Substitutions in a minibinder against a chorismate mutase domain-containing protein

The target is a chorismate mutase domain-containing protein, or possibly one domain of it, from unclassified Candidatus Peregrinibacteria.

Target sequence: MMIDDLRGQIDVLDKKILSLLKERFVIAQQIGDLKKGNDLPVVDEDREALILKKLAEVSIKEGLNPDFVCSVYELIFKESRRLQC

Starting binder sequence: MSGRSKRYYERAYREALREYRRFRRRAPGLSPEERRRIDREFKRRLVRLIREVLEEAIEDERLRRAAREIERHPSRMKPETIFAIVQILIDKV

The predicted pose of the binder on its target:
């Protein structure tokens, strides 16, 4: 198996990651629209903490670095909050 | 084994999280040095809580290992990750 074959597999995965991230932001924006219609706050710290807890738990179980995973999601939360404003 | 209940740990956790959330709302107005100092203070507080919780019988070895790594090297993780792991620990008590 050549390195170029593995790089091709990474390229495919990167496109899937971006597609899923786009889908997540679309849903986050829809949630934001519902929050405005119901006078709910944009930031939901309890929901974000619950997500981080679940992600850290899965990361420990699967042998992923939990700090890396949580750091990625903090950036995702930041962008989600921006889109919801 | 200890004289502490799960409710004791949950109260300590919620208090620390409330204070950390207030700090995070103010953090954009603080210097980077002030933010780092306050982050270290919260990490020390969470390490003390981890040490107490680890006295309980928690049977998840991977979770115990993660908690011990935080105790030894808290600078390697962000406070948010440490809060998440502490909450998992307390849930297992």
């Amino acid at each position: 198996m050549m390195i170029d074959d593995l790089r091709g597999q990474i390229d495919v995965l990167d496109k899937k990651i971006l597609s899923l991230l786009k889908e997540r932001f679309v849903i986050a924006q829809q949630i934001g629209d519902l929050k405005k219609g119901n006078d709910l706050p944009v930031v939901d710290e309890d929901r974000e903490a619950l997500i981080l807890k679940k992600l850290a738990e899965v990361s420990i179980k699967e042998g992923l670095n939990p700090d890396f995973v949580c750091s990625v999601y903090e950036l995702i939360f930041k962008e989600s909050r921006r889109l919801q404003c | 084994m200890s004289g502490r209940s799960k409710r004791y740990y949950e109260r300590a956790y919620r208090e620390a999280l409330r204070e950390y959330r207030r700090f995070r709302r103010r953090a954009p107005g603080l210097s980077p040095e002030e933010r780092r100092r306050i982050d270290r203070e919260f990490k020390r507080r969470l390490v003390r809580l981890i040490r107490e919780v680890l006295e309980e019988a928690i049977e998840d070895e991977r979770l115990r290992r993660a908690a011990r790594e935080i105790e030894r090297h808290p600078s390697r993780m962000k406070p948010e990750t440490i809060f998440a792991i502490v909450q998992i620990l307390i849930d297992k008590v």

Every structure and binding outcome here is predicted from a modelled interface, and none is measured.

1. Q: What does R21N, in the binder's first helix, do?

A: Predicted affinity falls. Binder Arg21 forms salt bridges with target Glu45 and Asp46, and also rests against Glu45 and hydrogen-bonds to its backbone. The mutant cannot be placed reliably, but a short, neutral asparagine probably serves this acidic patch poorly. The starting design remains the parent sequence.

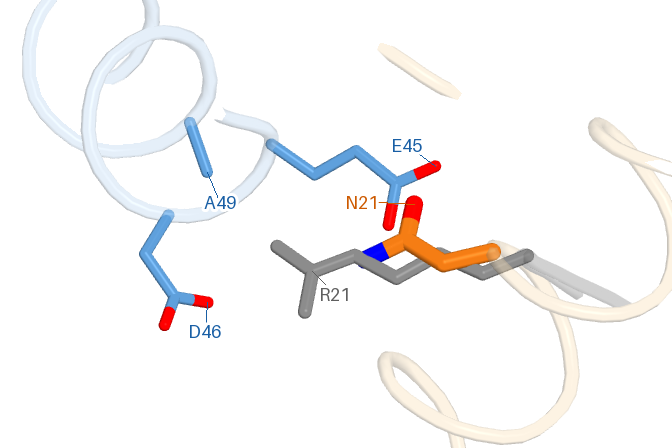
R21N is shown with the old side chain in gray, the new in orange, and target Glu45, Asp46 and Ala49 in blue. In every panel, a dashed line is a polar contact in that particular model; only those that persist from model to model count as bonds in the text.

2. Q: How do R76K in a loop and I85A and K92Q in helix 4 fare together?

A: They are predicted to be severely damaging, and leave the binding position uncertain. In the parent, Ile85 lies against target Ile60 and Pro66, while Arg76 and Lys92 only graze target Asp67 and Glu57, respectively. Lost hydrophobic bulk at position 85 is a plausible cause, though no substitution is isolated.

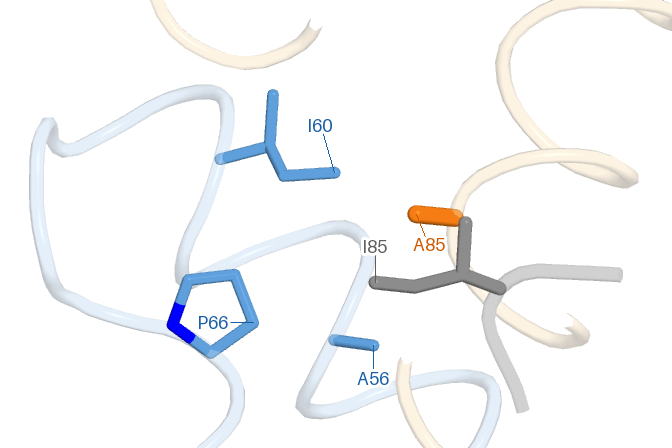
I85A is shown with target Ala56, Ile60 and Pro66.

3. Q: What follows from the loop substitution M77R?

A: The modelled interface deteriorates sharply. Binder Met77 leans on target Asp67. Arginine might seem a natural partner for that acid, yet no dependable arrangement emerges, and the contacts do not explain why.

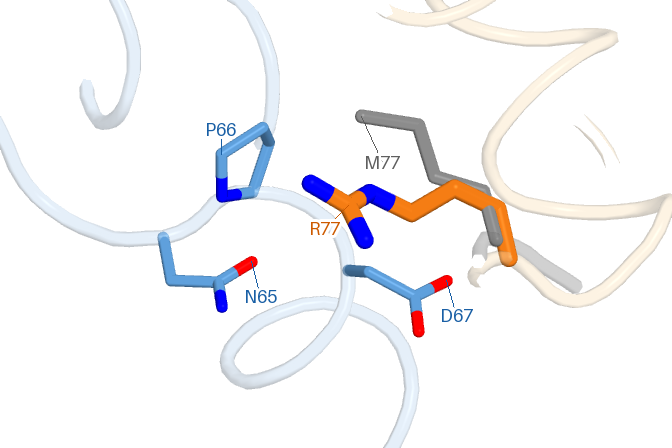
M77R is overlaid on the parent's pose beside target Asn65, Pro66 and Asp67.

4. Q: What is the effect of R62A in helix 3?

A: It is predicted to be neutral. Binder Arg62 hydrogen-bonds to the backbone of target Lys61, whereas alanine merely brushes target Ile60. That bond appears to contribute little, and the parent sequence stays.

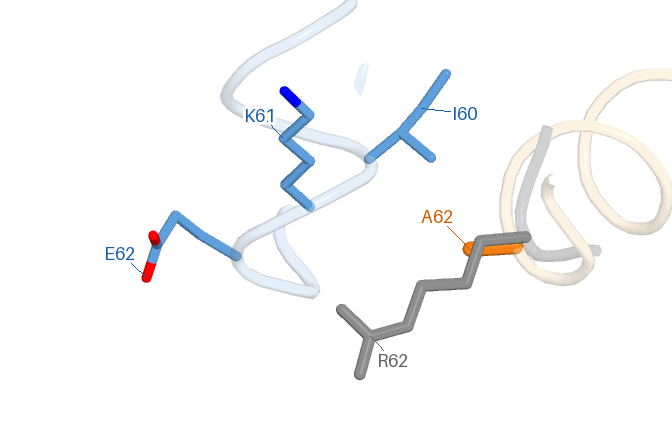
R62A appears with target Ile60, Lys61 and Glu62.

5. Q: How does the design respond to E80S in helix 4?

A: Predicted affinity rises. Binder Glu80 sits against target Glu74, bringing negative charges together. Serine hydrogen-bonds to Glu74 instead, probably turning a repulsion into an attraction. E80S joins the parent sequence.

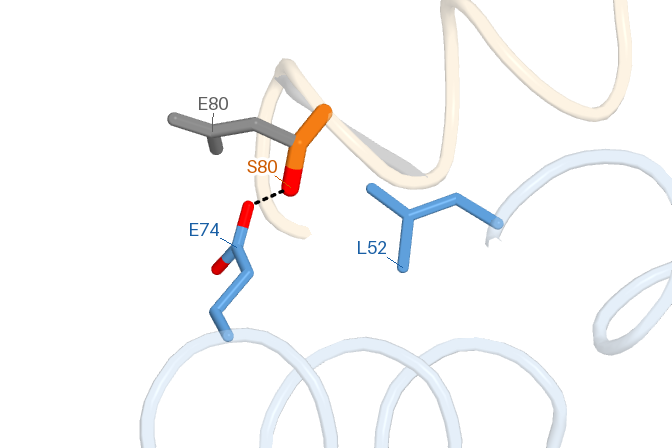
E80S is drawn with target Leu52 and Glu74.

6. Q: What happens with A66G in helix 3?

A: Predicted affinity falls steeply. The methyl group of binder Ala66 nestles against target Ile60. Glycine removes it and tends to loosen helices, either of which could explain why this mutant has no clear placement.

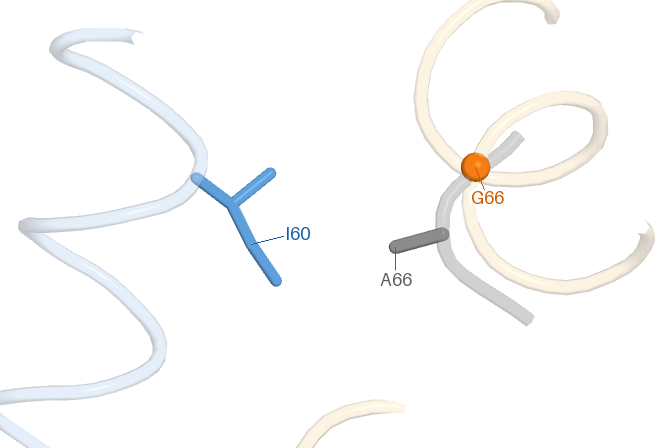
A66G is superimposed on the parent's pose near target Ile60.

7. Q: What comes of combining K78L in the loop with A84S and I85M in helix 4?

A: The combination is predicted to be strongly deleterious, with no trustworthy bound structure. In the parent, Lys78 bonds through its backbone to target Asp67 and pairs with target Glu74. Binder Ala84 meets target Leu52, and binder Ile85 meets target Ile60 and Pro66. Losing a charge and disturbing nonpolar packing may both matter, but their shares cannot be separated.

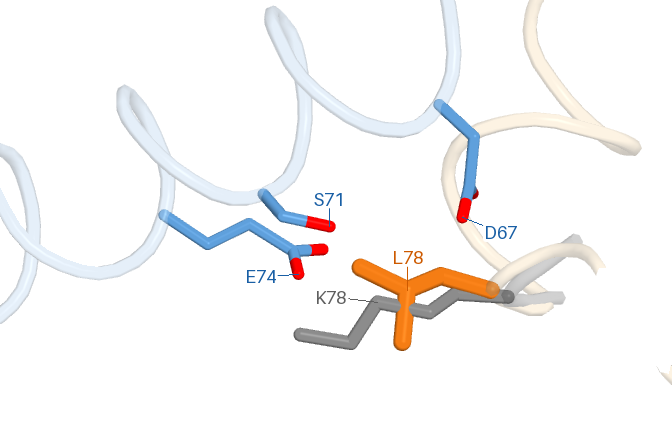
K78L is laid over the parent's pose with target Asp67, Ser71 and Glu74.

8. Q: How does a mutant with A84V, I85L and I88K, all in helix 4, compare?

A: The modelled interface deteriorates greatly, and its geometry becomes uncertain. Binder Ile88 originally lies along target Lys53, Ala56 and Glu57. Lysine there might repel Lys53, valine might crowd target Leu52, and leucine might fit target Ile60 and Pro66 less well. Any of these could be responsible.

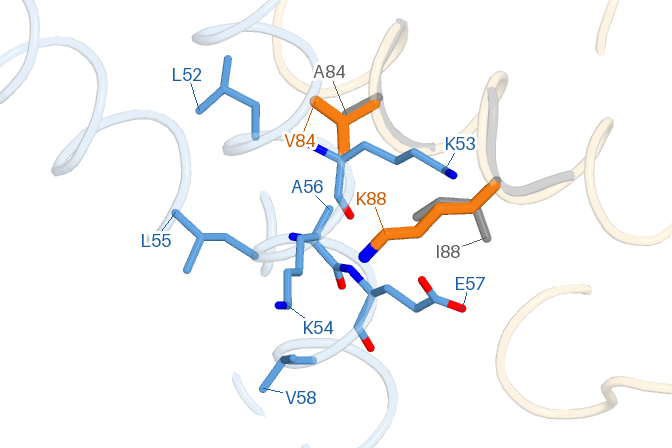
I88K and A84V are overlaid on the parent's pose along target Leu52 through Val58.

9. Q: What do A66S in helix 3 and R76K and M77L in the loop do together?

A: Predicted affinity falls. The original residues touch target Ile60 (binder Ala66) and Asp67 (binder Met77 and, faintly, Arg76), while the new contacts cannot be assigned. Polar serine may suit Ile60 poorly, although the loop substitutions could also contribute.

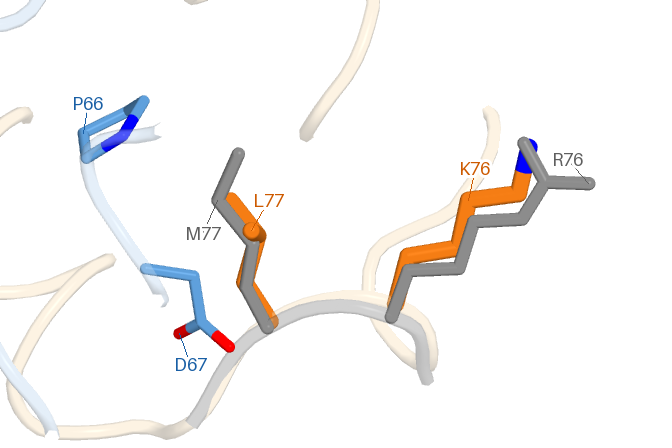
M77L and R76K appear with target Pro66 and Asp67.

10. Q: What does reversing a charge in helix 3 with R62E do?

A: It is predicted to be tolerated, without gain, and is not kept. Binder Arg62 contacts target Ile60 and bonds to the backbone of Lys61, while glutamate only skims both. As with alanine, the arginine's contacts seem dispensable.

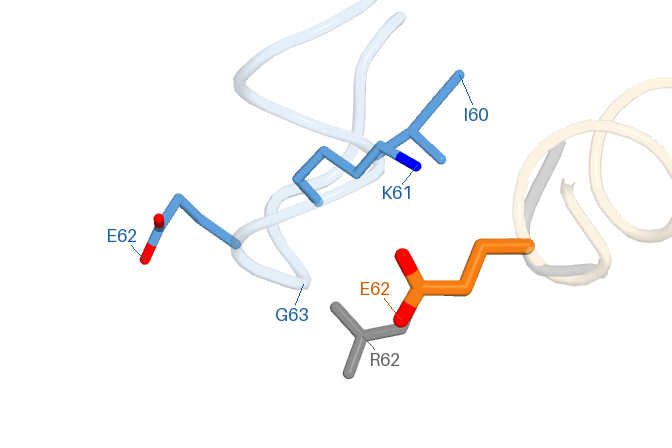
R62E is shown with target Ile60, Lys61, Glu62 and Gly63.

11. Q: How does the loop substitution K78S fare?

A: Predicted affinity holds about level. Binder Ser78 gives up the salt bridge to target Glu74, but keeps its backbone hydrogen bond to target Asp67 and also bonds to that residue through its side chain. The exchange may roughly balance. The parent sequence retains lysine.

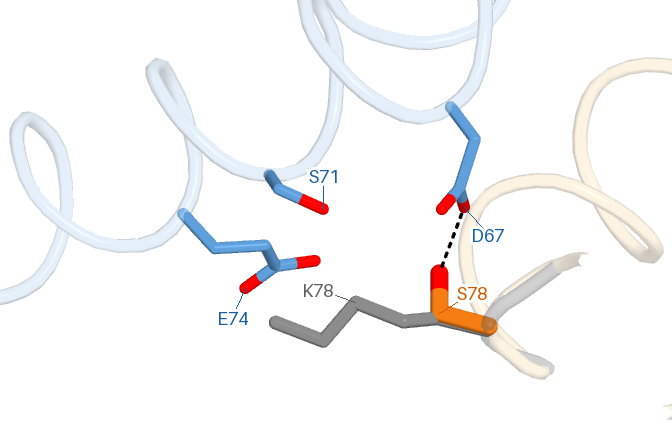
K78S is drawn with target Asp67, Ser71 and Glu74.

12. Q: What results from L63V in helix 3?

A: The modelled interface is essentially unchanged. Leucine and valine both make only glancing contact with target Ile60, so binder position 63 seems peripheral. The substitution is not carried forward.

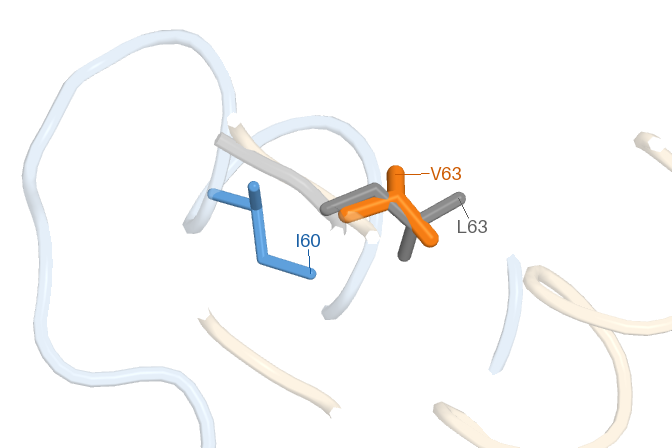
L63V appears beside target Ile60.

13. Q: What does R21W do in helix 1?

A: It is predicted to be highly damaging, and the binder's placement is unresolved. Tryptophan cannot reproduce arginine's salt bridges to target Glu45 and Asp46. Asparagine also lacks the charge, so the larger loss here may reflect an awkward fit of the bulky ring.

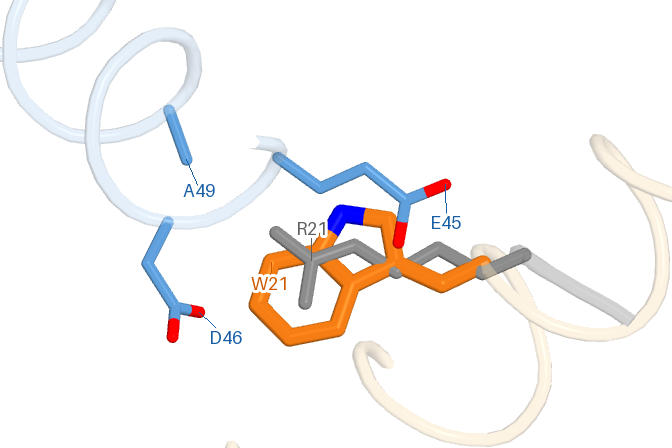
R21W is shown with target Glu45, Asp46 and Ala49.

14. Q: How does I88A in helix 4 compare with the parent sequence?

A: The modelled interface improves. Binder Ile88 contacts target Lys53, Ala56 and Glu57, and alanine retains only Glu57. Elsewhere, binder Lys78 gains a salt bridge with target Asp67 and a hydrogen bond to its backbone. The smaller side chain may let the binder settle more favorably. I88A is carried forward with E80S.

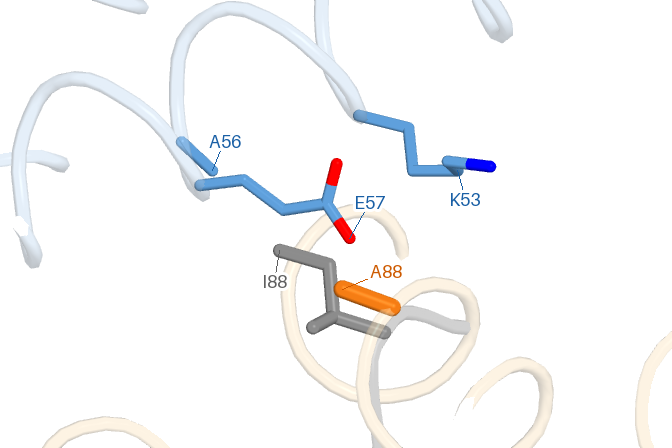
I88A is drawn with target Lys53, Ala56 and Glu57.

15. Q: What does R21N do in this parent sequence?

A: It is predicted to be deleterious. Binder Asn21 still touches target Glu45, but loses the hydrogen bond to its backbone and the salt bridges with Glu45 and Asp46. Contact alone apparently cannot replace arginine's charge and reach.

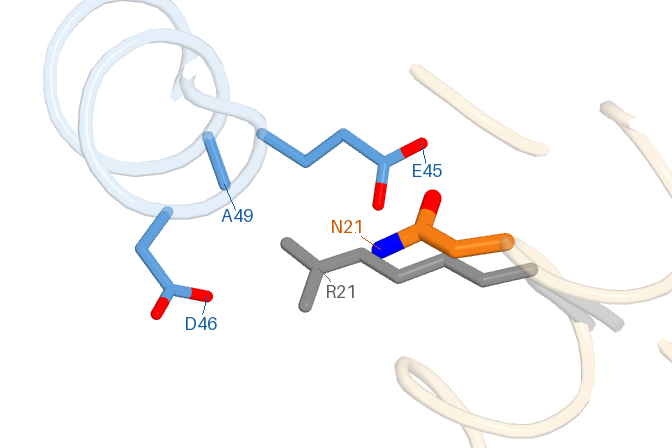
R21N appears with target Glu45, Asp46 and Ala49.

16. Q: What is the outcome of A84E in helix 4?

A: Predicted affinity falls sharply, and no credible bound position is found. Binder Ala84 is tucked against target Leu52. Glutamate is both larger and charged, probably a poor match for that nonpolar neighbor.

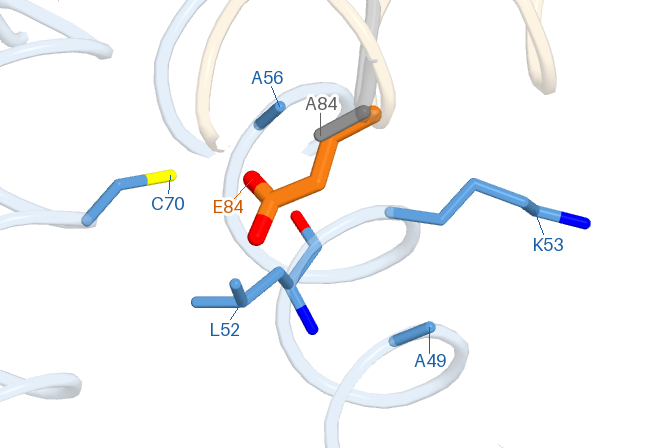
A84E is superimposed on the parent's pose among target Ala49, Leu52, Lys53, Ala56 and Cys70.

17. Q: What happens when M77W and K78R in the loop accompany Q87W in helix 4?

A: Together they are predicted to be beneficial. Binder Trp77 covers target Pro66 as well as Asp67, and binder Trp87 reaches target Ala49, Leu50 and Lys53, where glutamine meets only Lys53. Binder Arg78 keeps the backbone bond to target Asp67 and the salt bridge to Glu74, and rests on Asp67 and Ser71 without lysine's other polar links to them. Broader aromatic packing may outweigh those losses and a new closeness of like charges between binder Asp91 and target Glu57, but no single substitution can be credited. All three enter the parent sequence.

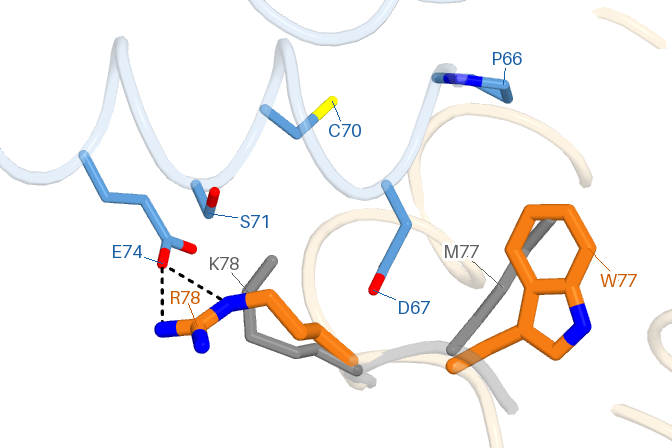
K78R and M77W are shown with target Pro66, Asp67, Cys70, Ser71 and Glu74.

18. Q: How does R21N fare alongside these substitutions?

A: The modelled interface deteriorates. Binder Asn21 stays against target Glu45 but lacks arginine's hydrogen bond and its salt bridges to Glu45 and Asp46. The added packing elsewhere does not seem to make these redundant, and Arg21 is retained.

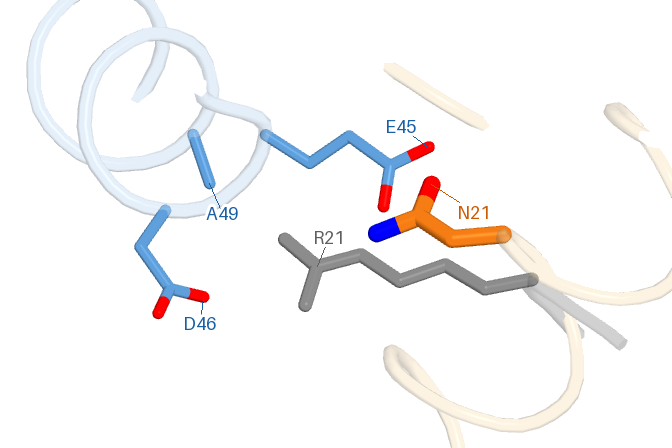
R21N is drawn beside target Glu45, Asp46 and Ala49.

The best design overall carries M77W, K78R, E80S, Q87W and I88A, and its confidently modelled interface is far better than that of the starting design.

Final binder sequence: MSGRSKRYYERAYREALREYRRFRRRAPGLSPEERRRIDREFKRRLVRLIREVLEEAIEDERLRRAAREIERHPSRWRPSTIFAIVWALIDKV

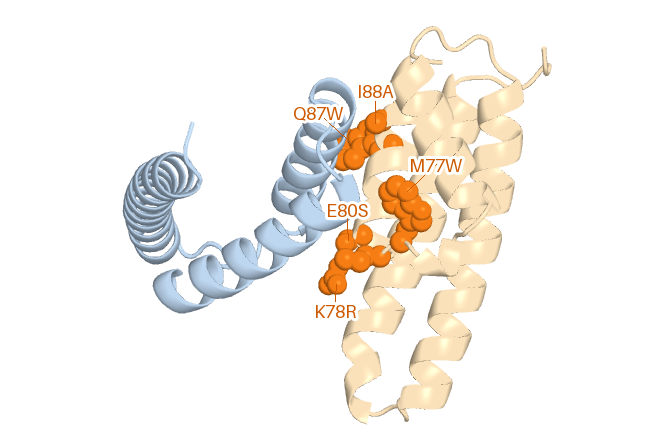
The whole final complex shows the target in pale blue and the binder in pale orange, with side chains that differ from the start as orange spheres.

What does this target want from a binder? At its acidic residues, the predictions favor binder Arg21 against target Glu45 and Asp46, and a small, neutral hydrogen-bond donor, Ser80, facing target Glu74. Binder position 78 holds target Asp67 through its backbone, whether as lysine, serine or arginine.

For packing, they favor alanine at binder positions 66 and 84, against target Ile60 and Leu52, and at 88, beside target Glu57. The best design also keeps Ile85 on target Ile60 and Pro66, and Thr81 on target Pro66, Asp67 and Cys70, although neither is tested alone. Tryptophans at binder positions 77 and 87 are favored as a set with Arg78, while positions 62 and 63 appear permissive.

The predictions argue against giving the binder asparagine or tryptophan at 21, glycine at 66, arginine at 77, or glutamate at 80 or 84.